Nanobody variants against a Verrucomicrobiota plasmid stabilization protein

The target is a plasmid stabilization protein from Verrucomicrobiota. The site is mostly helical, with alanines and glycines lying among aromatic and charged side chains.

Target sequence: MKPHGFHREALEEYARAAEDYAKISPELGGRFYDEIERLIGDVCRAPVLYRRICGPVRRHFSTVFPFAILYEDRPDHVRIVAVMPMHRDPDYWSRRTA

Starting nanobody (VHH) sequence: QLQLVESGGGLVQAGGSLRLSCTASGRPKSQGWFRQGPGKEREFVALIWMIGGGTYYADSVKGRFTISRDNAKNTLYLQMNSLKSEDTAVYYCAANLRFTFTESTVKYWGKGTRVTVSS

Structure prediction before any mutation:
């Protein structure tokens, strides 16, 4: 299973989204983390399975929360560039790619 | 096999402070504290998620208790300030290998440490 890392802003938005769900209930915050970690596991097991959406960036959707993860398959790791809510401007993360 | 060892309980006067510690033998995804007062059901106190350092507190302890971790020592802390007699309870360290953290979903429990707040 390929290792992964986060863009700083991706990690920040991930934690913020989980905290926002936790304000509804702590169970929901935890379920959000579990679902995003499931998606990260999927892309680390098969980094090229999911389609590119822009350059090297690929997207994997949750069916449980209105979120997707955006990532790059780099030679030595998967880089998570966004934990993206479906209601955001689809290119708000574009400055995070190198 | 995640083992949890609490310490730091004791007798303290109302308005005082106490810090509980919980050393873990593994790497949980969520950790936190529950407590059980005399004649009461065990209730959630606080949790911390291992990603991003996010925390959540029961309403009864917000602003008075602070949960934190020392990752180098793999130790969870609960700083309890402005203690009240209703905080008297056995405090349980708890951990899960998932981020969901409720009494029914938590897999690993410490033996508990007793906190008594005298008026």
């Amino acid at each position: 299973m390929k290792p992964h890392g986060f863009h700083r802003e991706a990690l920040e938005e991930y934690a913020r989204a989980a905290e926002d769900y936790a304000k509804i209930s702590p169970e929901l915050g935890g379920r959000f983390y579990d679902e995003i970690e499931r998606l990260i596991g999927d892309v680390c097991r098969a980094p090229v399975l999911y389609r590119r959406i822009c350059g090297p960036v690929r997207r994997h959707f949750s069916t449980v929360f209105p979120f997707a993860i955006l990532y790059e398959d780099r030679p030595d790791h998967v880089r998570i560039v966004a934990v993206m809510p479906m209601h955001r401007d689809p290119d708000y993360w574009s400055r995070r790619t190198a | 096999q995640l083992q949890l060892v609490e310490s730091g309980g004791g007798l303290v006067q109302a308005g005082g402070s106490l810090r509980l510690s919980c050393t873990a033998s593994g790497r949980p995804k969520s950790q936190g504290w529950f407590r059980q007062g005399p004649g009461k059901e065990r209730e959630f106190v606080a949790l911390i998620w291992m990603i991003g350092g996010g925390t959540y507190y029961a309403d009864s302890v917000k602003g008075r208790f602070t949960i934190s971790r020392d990752n180098a020592k793999n130790t969870l802390y609960l700083q309890m300030n402005s203690l009240k007699s209703e905080d008297t309870a056995v405090y349980y360290c708890a951990a899960n290998l998932r981020f969901t953290f409720t009494e029914s979903t938590v897999k690993y429990w410490g033996k508990g440490t007793r906190v008594t707040v005298s008026s």

All structures and changes in binding described here are computed, and none has been measured. Numbering runs sequentially along each chain and follows no antibody scheme. Residues belong to the binder unless marked as the target's. Each variant is compared with the reference, meaning the best design so far, beginning with the starting sequence.

F99N replaces a phenylalanine that lies against target G30, Y33, D34 and E37 and has a backbone hydrogen bond with D34. The edit is predicted to be beneficial and enters the reference. Asparagine gives up the packing on target E37, keeps the rest and adds a side-chain hydrogen bond to target D34. Elsewhere, K29 gains a salt bridge to target E37, I51 reaches target F6, W49 trades target A22 for A18, and T100 loses a backbone bond to target D34. A small hydrogen-bond donor probably suits this acidic patch better than a ring.

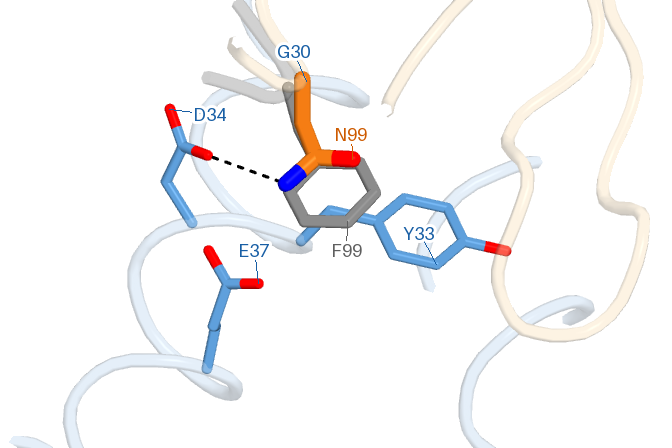
F99N, with the old side chain in gray, the new one in orange, and target G30, Y33, D34 and E37 in blue. Dashes in these pictures mark polar contacts in a single prediction; some don't hold up in repeat predictions, and the text doesn't count them.

Y56W enlarges a ring that rests on target A22 and P26. This is predicted to be deleterious. Tryptophan keeps both contacts and adds target K23, so the contacts alone do not explain the loss.

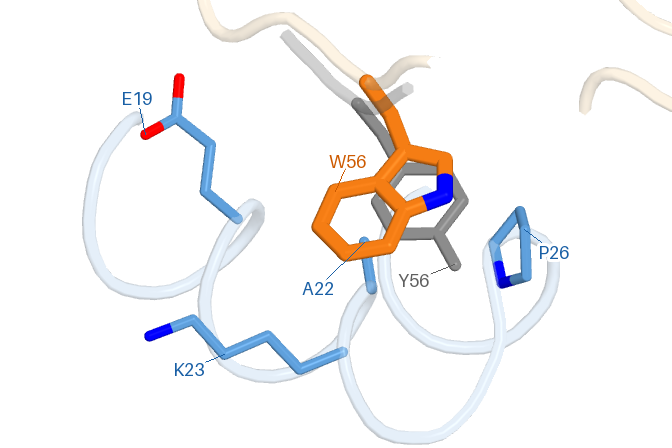
Y56W beside target E19, A22, K23 and P26.

W49I puts a branched aliphatic side chain in place of the tryptophan covering target A18, G29, G30 and Y33. The predicted effect is strongly deleterious. The complex cannot be modelled reliably, so there are no new contacts to read. The target's glycines leave a shallow surface that a broad ring may cover much better than isoleucine.

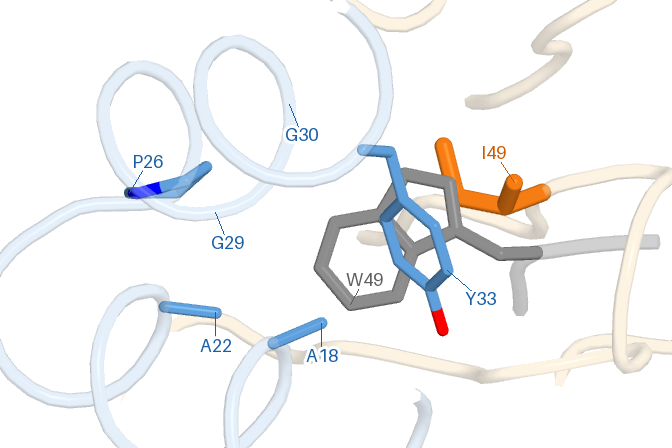
W49I with target A18, A22, P26, G29, G30 and Y33.

N99R brings a long, positive side chain to where asparagine touches target G30 and Y33 and hydrogen-bonds to target D34. It is predicted to be strongly deleterious, and no dependable binding arrangement emerges. Although the charge complements the nearby acids, arginine may be too large for the space.

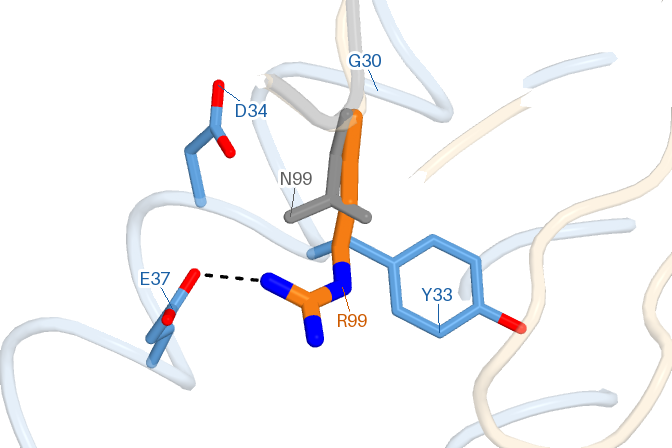
N99R near target G30, Y33, D34 and E37.

T55K changes a threonine whose contact is a backbone hydrogen bond with target E19. Lysine is predicted to be beneficial, and the reference now carries F99N and T55K. The same bond persists and lysine forms no salt bridge. Longer-range attraction to the acidic surface is possible, but no direct contact accounts for the gain.

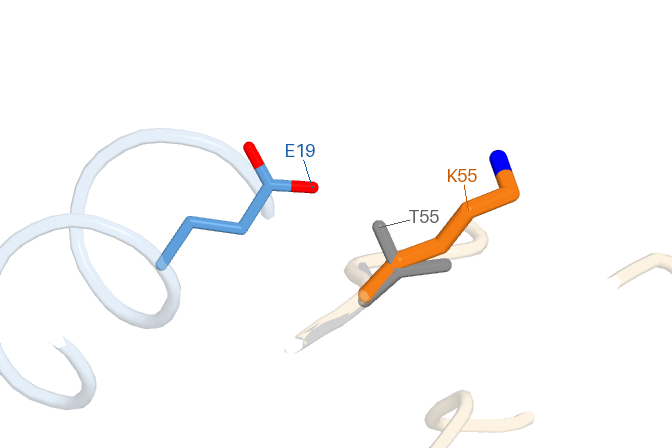
T55K next to target E19.

G54Y adds a ring at a glycine that makes a backbone hydrogen bond with target Y33. The variant is predicted to be strongly deleterious. Tyrosine lies against target E19, and the glycine's bond disappears. I51 loses target F6 and its own backbone bond to target Y33, while W49 shifts from target A18 to A22. The added bulk seems to unseat the loop.

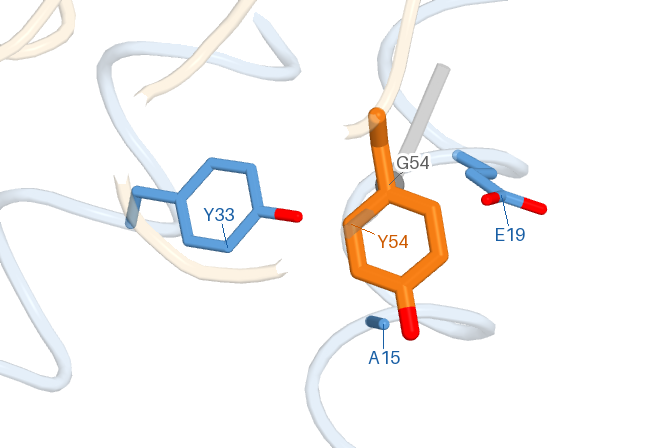
G54Y among target A15, E19 and Y33.

N99F returns phenylalanine to a position where, in the current reference, asparagine touches target G30 and Y33 and hydrogen-bonds to both target D34 and E37. The reversal is predicted to be strongly deleterious. The ring touches all four residues but cannot make the side-chain bonds, and the K29 salt bridge and I51's contact with target F6 are lost. This supports the idea that polar pairing matters more here than coverage.

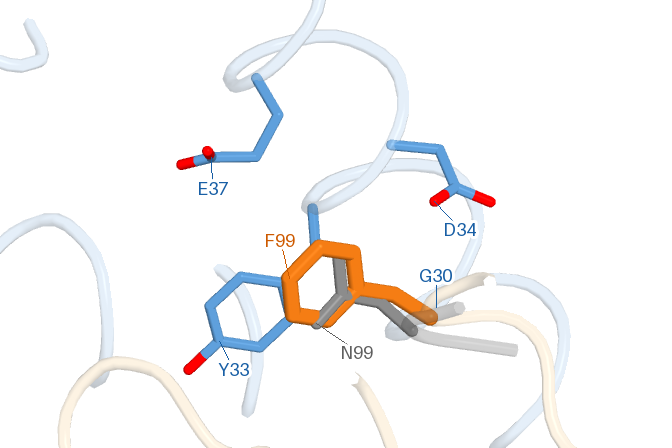
N99F with target G30, Y33, D34 and E37.

G53Y substitutes a glycine that only grazes target E19 and Y33. Its predicted effect is deleterious. Tyrosine makes equally marginal contact, leaving no clear cause at the interface, though the loop may need glycine's flexibility.

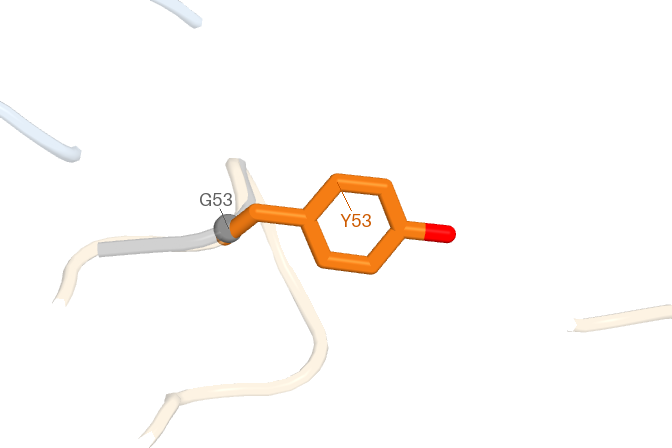
G53Y, with no target residue near enough to be drawn.

G52W places tryptophan at a glycine in faint contact with target L11, A15 and Y33. The edit is predicted to be strongly deleterious. The ring packs against all three and target Y14, but I51 loses target F6 and its backbone bond to target Y33, and W49 leaves target A18 for A22 and P26. The new packing apparently comes at the price of displacing the neighbours.

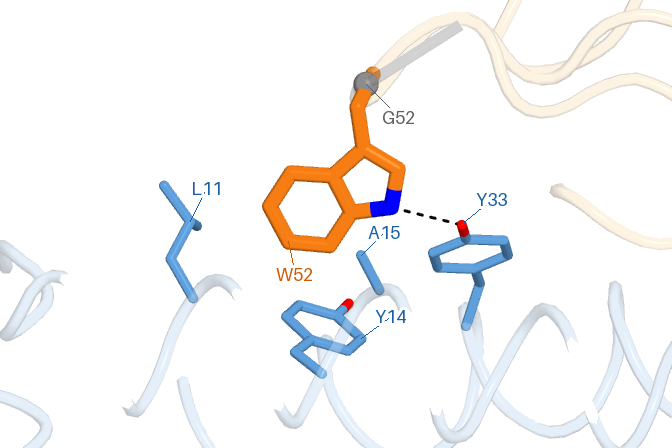
G52W with target L11, Y14, A15 and Y33, the old binder laid onto the new pose.

W49Y offers a smaller aromatic side chain to target A18, G29, G30 and Y33, the patch under the tryptophan. This is predicted to be strongly deleterious, and the binder's placement becomes uncertain. Aromatic character alone does not appear to be enough.

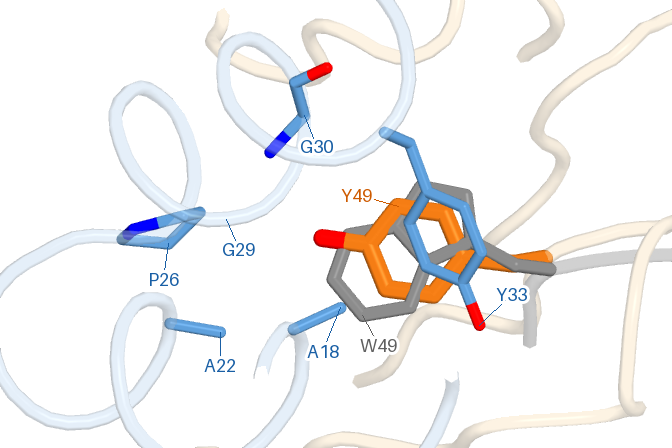
W49Y beside target A18, A22, P26, G29, G30 and Y33.

K29N shortens and neutralizes the lysine that leans on target E37 and forms a salt bridge with it. The change is predicted to be deleterious. Asparagine makes no lasting contact, N99 loses its hydrogen bond to target E37, and I51 trades target F6 for E37. Lysine's reach and charge probably help organize this polar cluster.

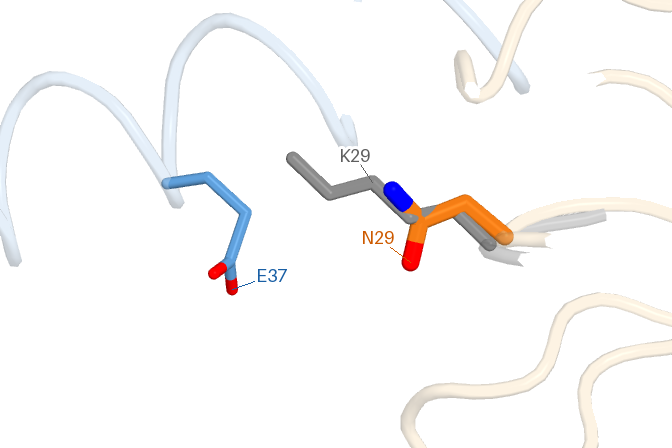
K29N near target E37.

N99Y exchanges the asparagine bonded to target D34 and E37 for a ring bearing a hydroxyl. Tyrosine is predicted to be strongly deleterious. It retains packing on target G30 and Y33 and the backbone bond to target D34, but neither side-chain bond. R98 and T100 gain contacts with target D34, while I51 loses target F6 and its bond to target Y33. The hydroxyl likely sits too far out to replace the amide.

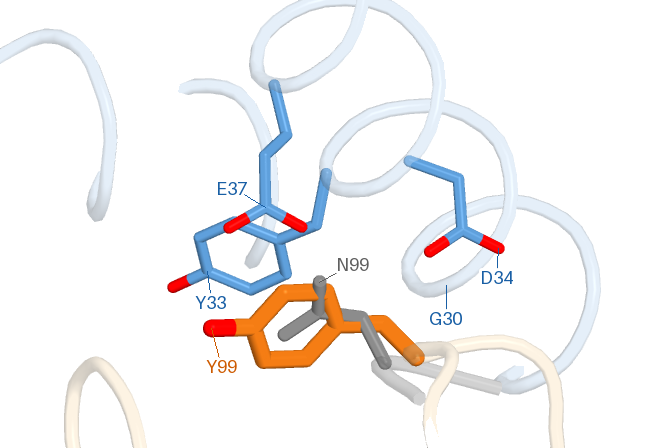
N99Y alongside target G30, Y33, D34 and E37.

Y56F removes the hydroxyl from the tyrosine on target A22 and P26. The edit is predicted to be neutral, and the reference keeps tyrosine. Phenylalanine holds both contacts and adds target K23, suggesting that the ring matters more than the hydroxyl.

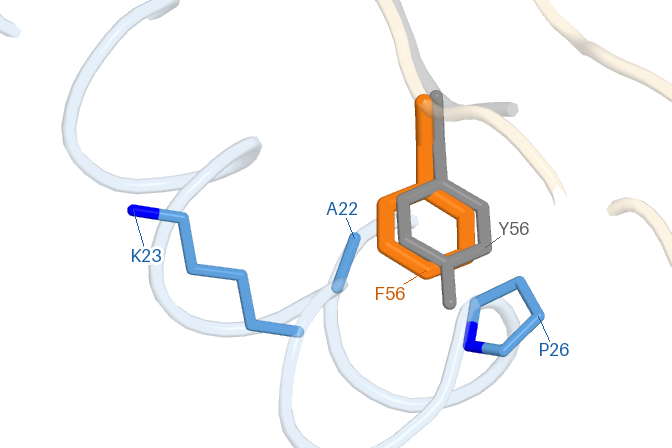
Y56F with target A22, K23 and P26.

T100D introduces an acid where threonine just brushes target G30, R31 and D34. It is predicted to be neutral and is not carried forward. Aspartate has no persistent contact, N99 loses its backbone bond to target D34, and W49 picks up target A22. The side chain at 100 seems to contribute little in this reference.

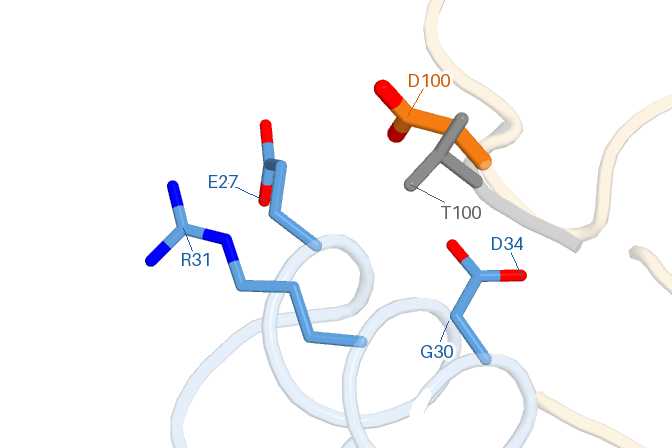
T100D near target E27, G30, R31 and D34.

G54R puts arginine at the glycine whose backbone bonds to target Y33. The predicted effect is strongly deleterious. Arginine touches target A15 and forms a salt bridge with target E19, but it also approaches the like-charged target R16. Both the glycine's bond and K55's backbone bond to target E19 are lost. Since uncharged tyrosine also fares badly here, bulk or backbone shape is a likelier common cause than repulsion.

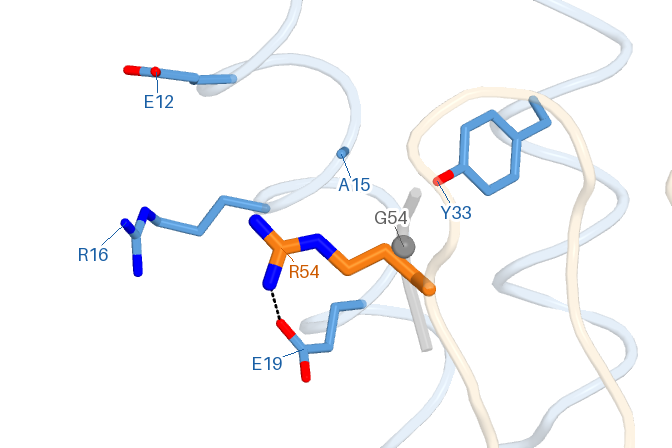
G54R among target E12, A15, R16, E19 and Y33.

W49F sets a single nonpolar ring in place of the tryptophan on target A18, G29, G30 and Y33. The variant is predicted to be strongly deleterious and yields no trustworthy model of the complex. Taken with isoleucine and tyrosine, it suggests a need for the full breadth of tryptophan.

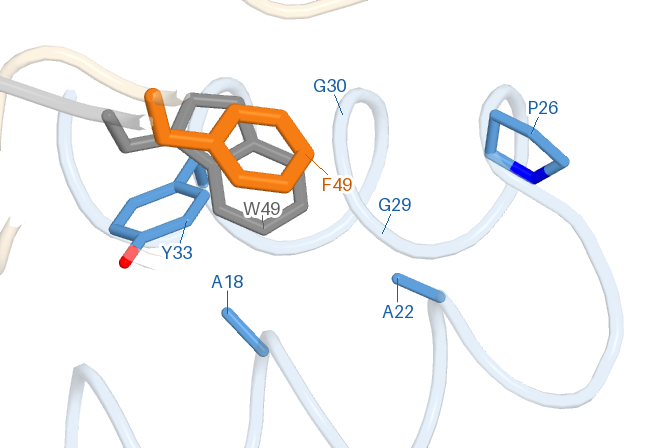
W49F with target A18, A22, P26, G29, G30 and Y33.

K55Y replaces the lysine that has a backbone hydrogen bond with target E19. This is predicted to be neutral, so lysine stays. Tyrosine preserves the bond without a positive charge, which argues against charge as the sole reason for the T55K gain. Why threonine does less well remains unclear.

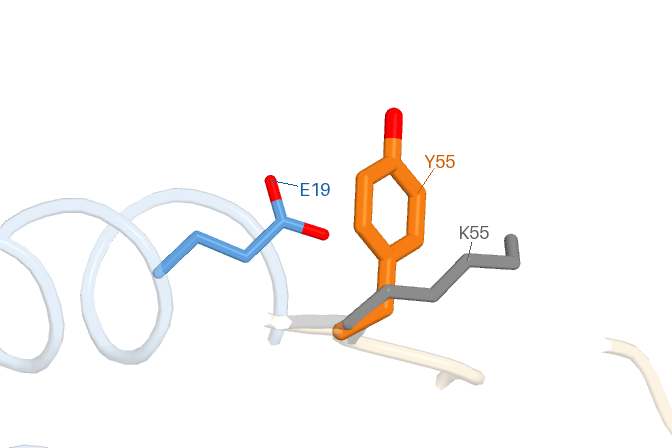
K55Y next to target E19.

N99M puts a flexible, nonpolar side chain where asparagine hydrogen-bonds to target D34 and E37. Methionine is predicted to be strongly deleterious. It keeps the packing on target G30, Y33 and D34 and the backbone bond, but the side-chain bonds and K29 salt bridge vanish, as do W49's contact with target A18 and I51's with target F6. Every alternative tried here is larger than asparagine, so size and polarity may both count.

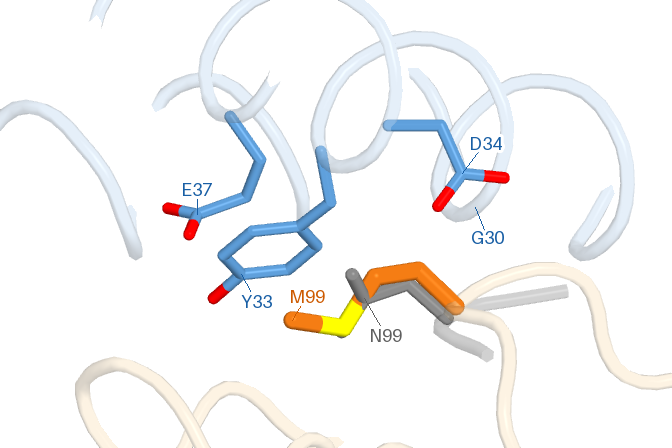
N99M beside target G30, Y33, D34 and E37.

The best design overall carries F99N and T55K. Together they are predicted to be strongly beneficial relative to the start, with moderate confidence in the modelled interface.

Final sequence: QLQLVESGGGLVQAGGSLRLSCTASGRPKSQGWFRQGPGKEREFVALIWMIGGGKYYADSVKGRFTISRDNAKNTLYLQMNSLKSEDTAVYYCAANLRNTFTESTVKYWGKGTRVTVSS

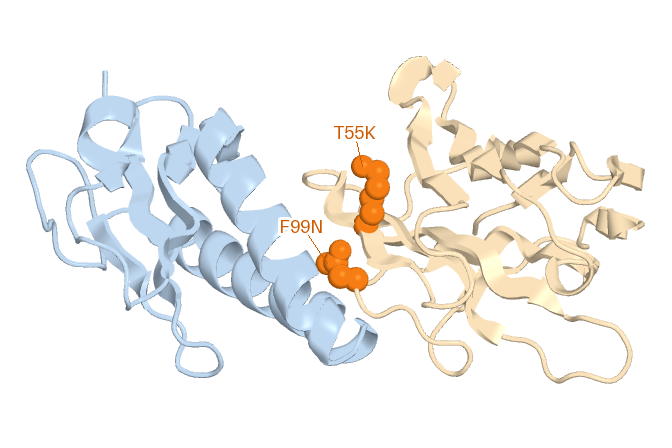
The whole final complex, with the target in pale blue, the binder in pale orange, and the side chains changed by F99N and T55K as orange spheres.

The predictions favor a binder that pairs close packing around target Y33 with polar partners for target D34 and E37. The packing comes from tryptophan at 49, over target A18, G29, G30 and Y33, and from I51, against target F6, Y14 and Y33. The acids are best served by a compact asparagine at 99 and a lysine at 29. R98 adds a salt bridge to target D34 and T102 touches target E27, although these two, like I51, are untested by edits.

The predictions also favor glycine at 52, 53 and 54, lysine or tyrosine over threonine at 55, and a single aromatic ring at 56 against target A22 and P26. Position 100 accepts threonine or aspartate. The changes to avoid are smaller side chains at 49, larger ones at 99, loss of the lysine at 29, tryptophan at 56, and bulky residues in the glycine run, even when they make new contacts of their own.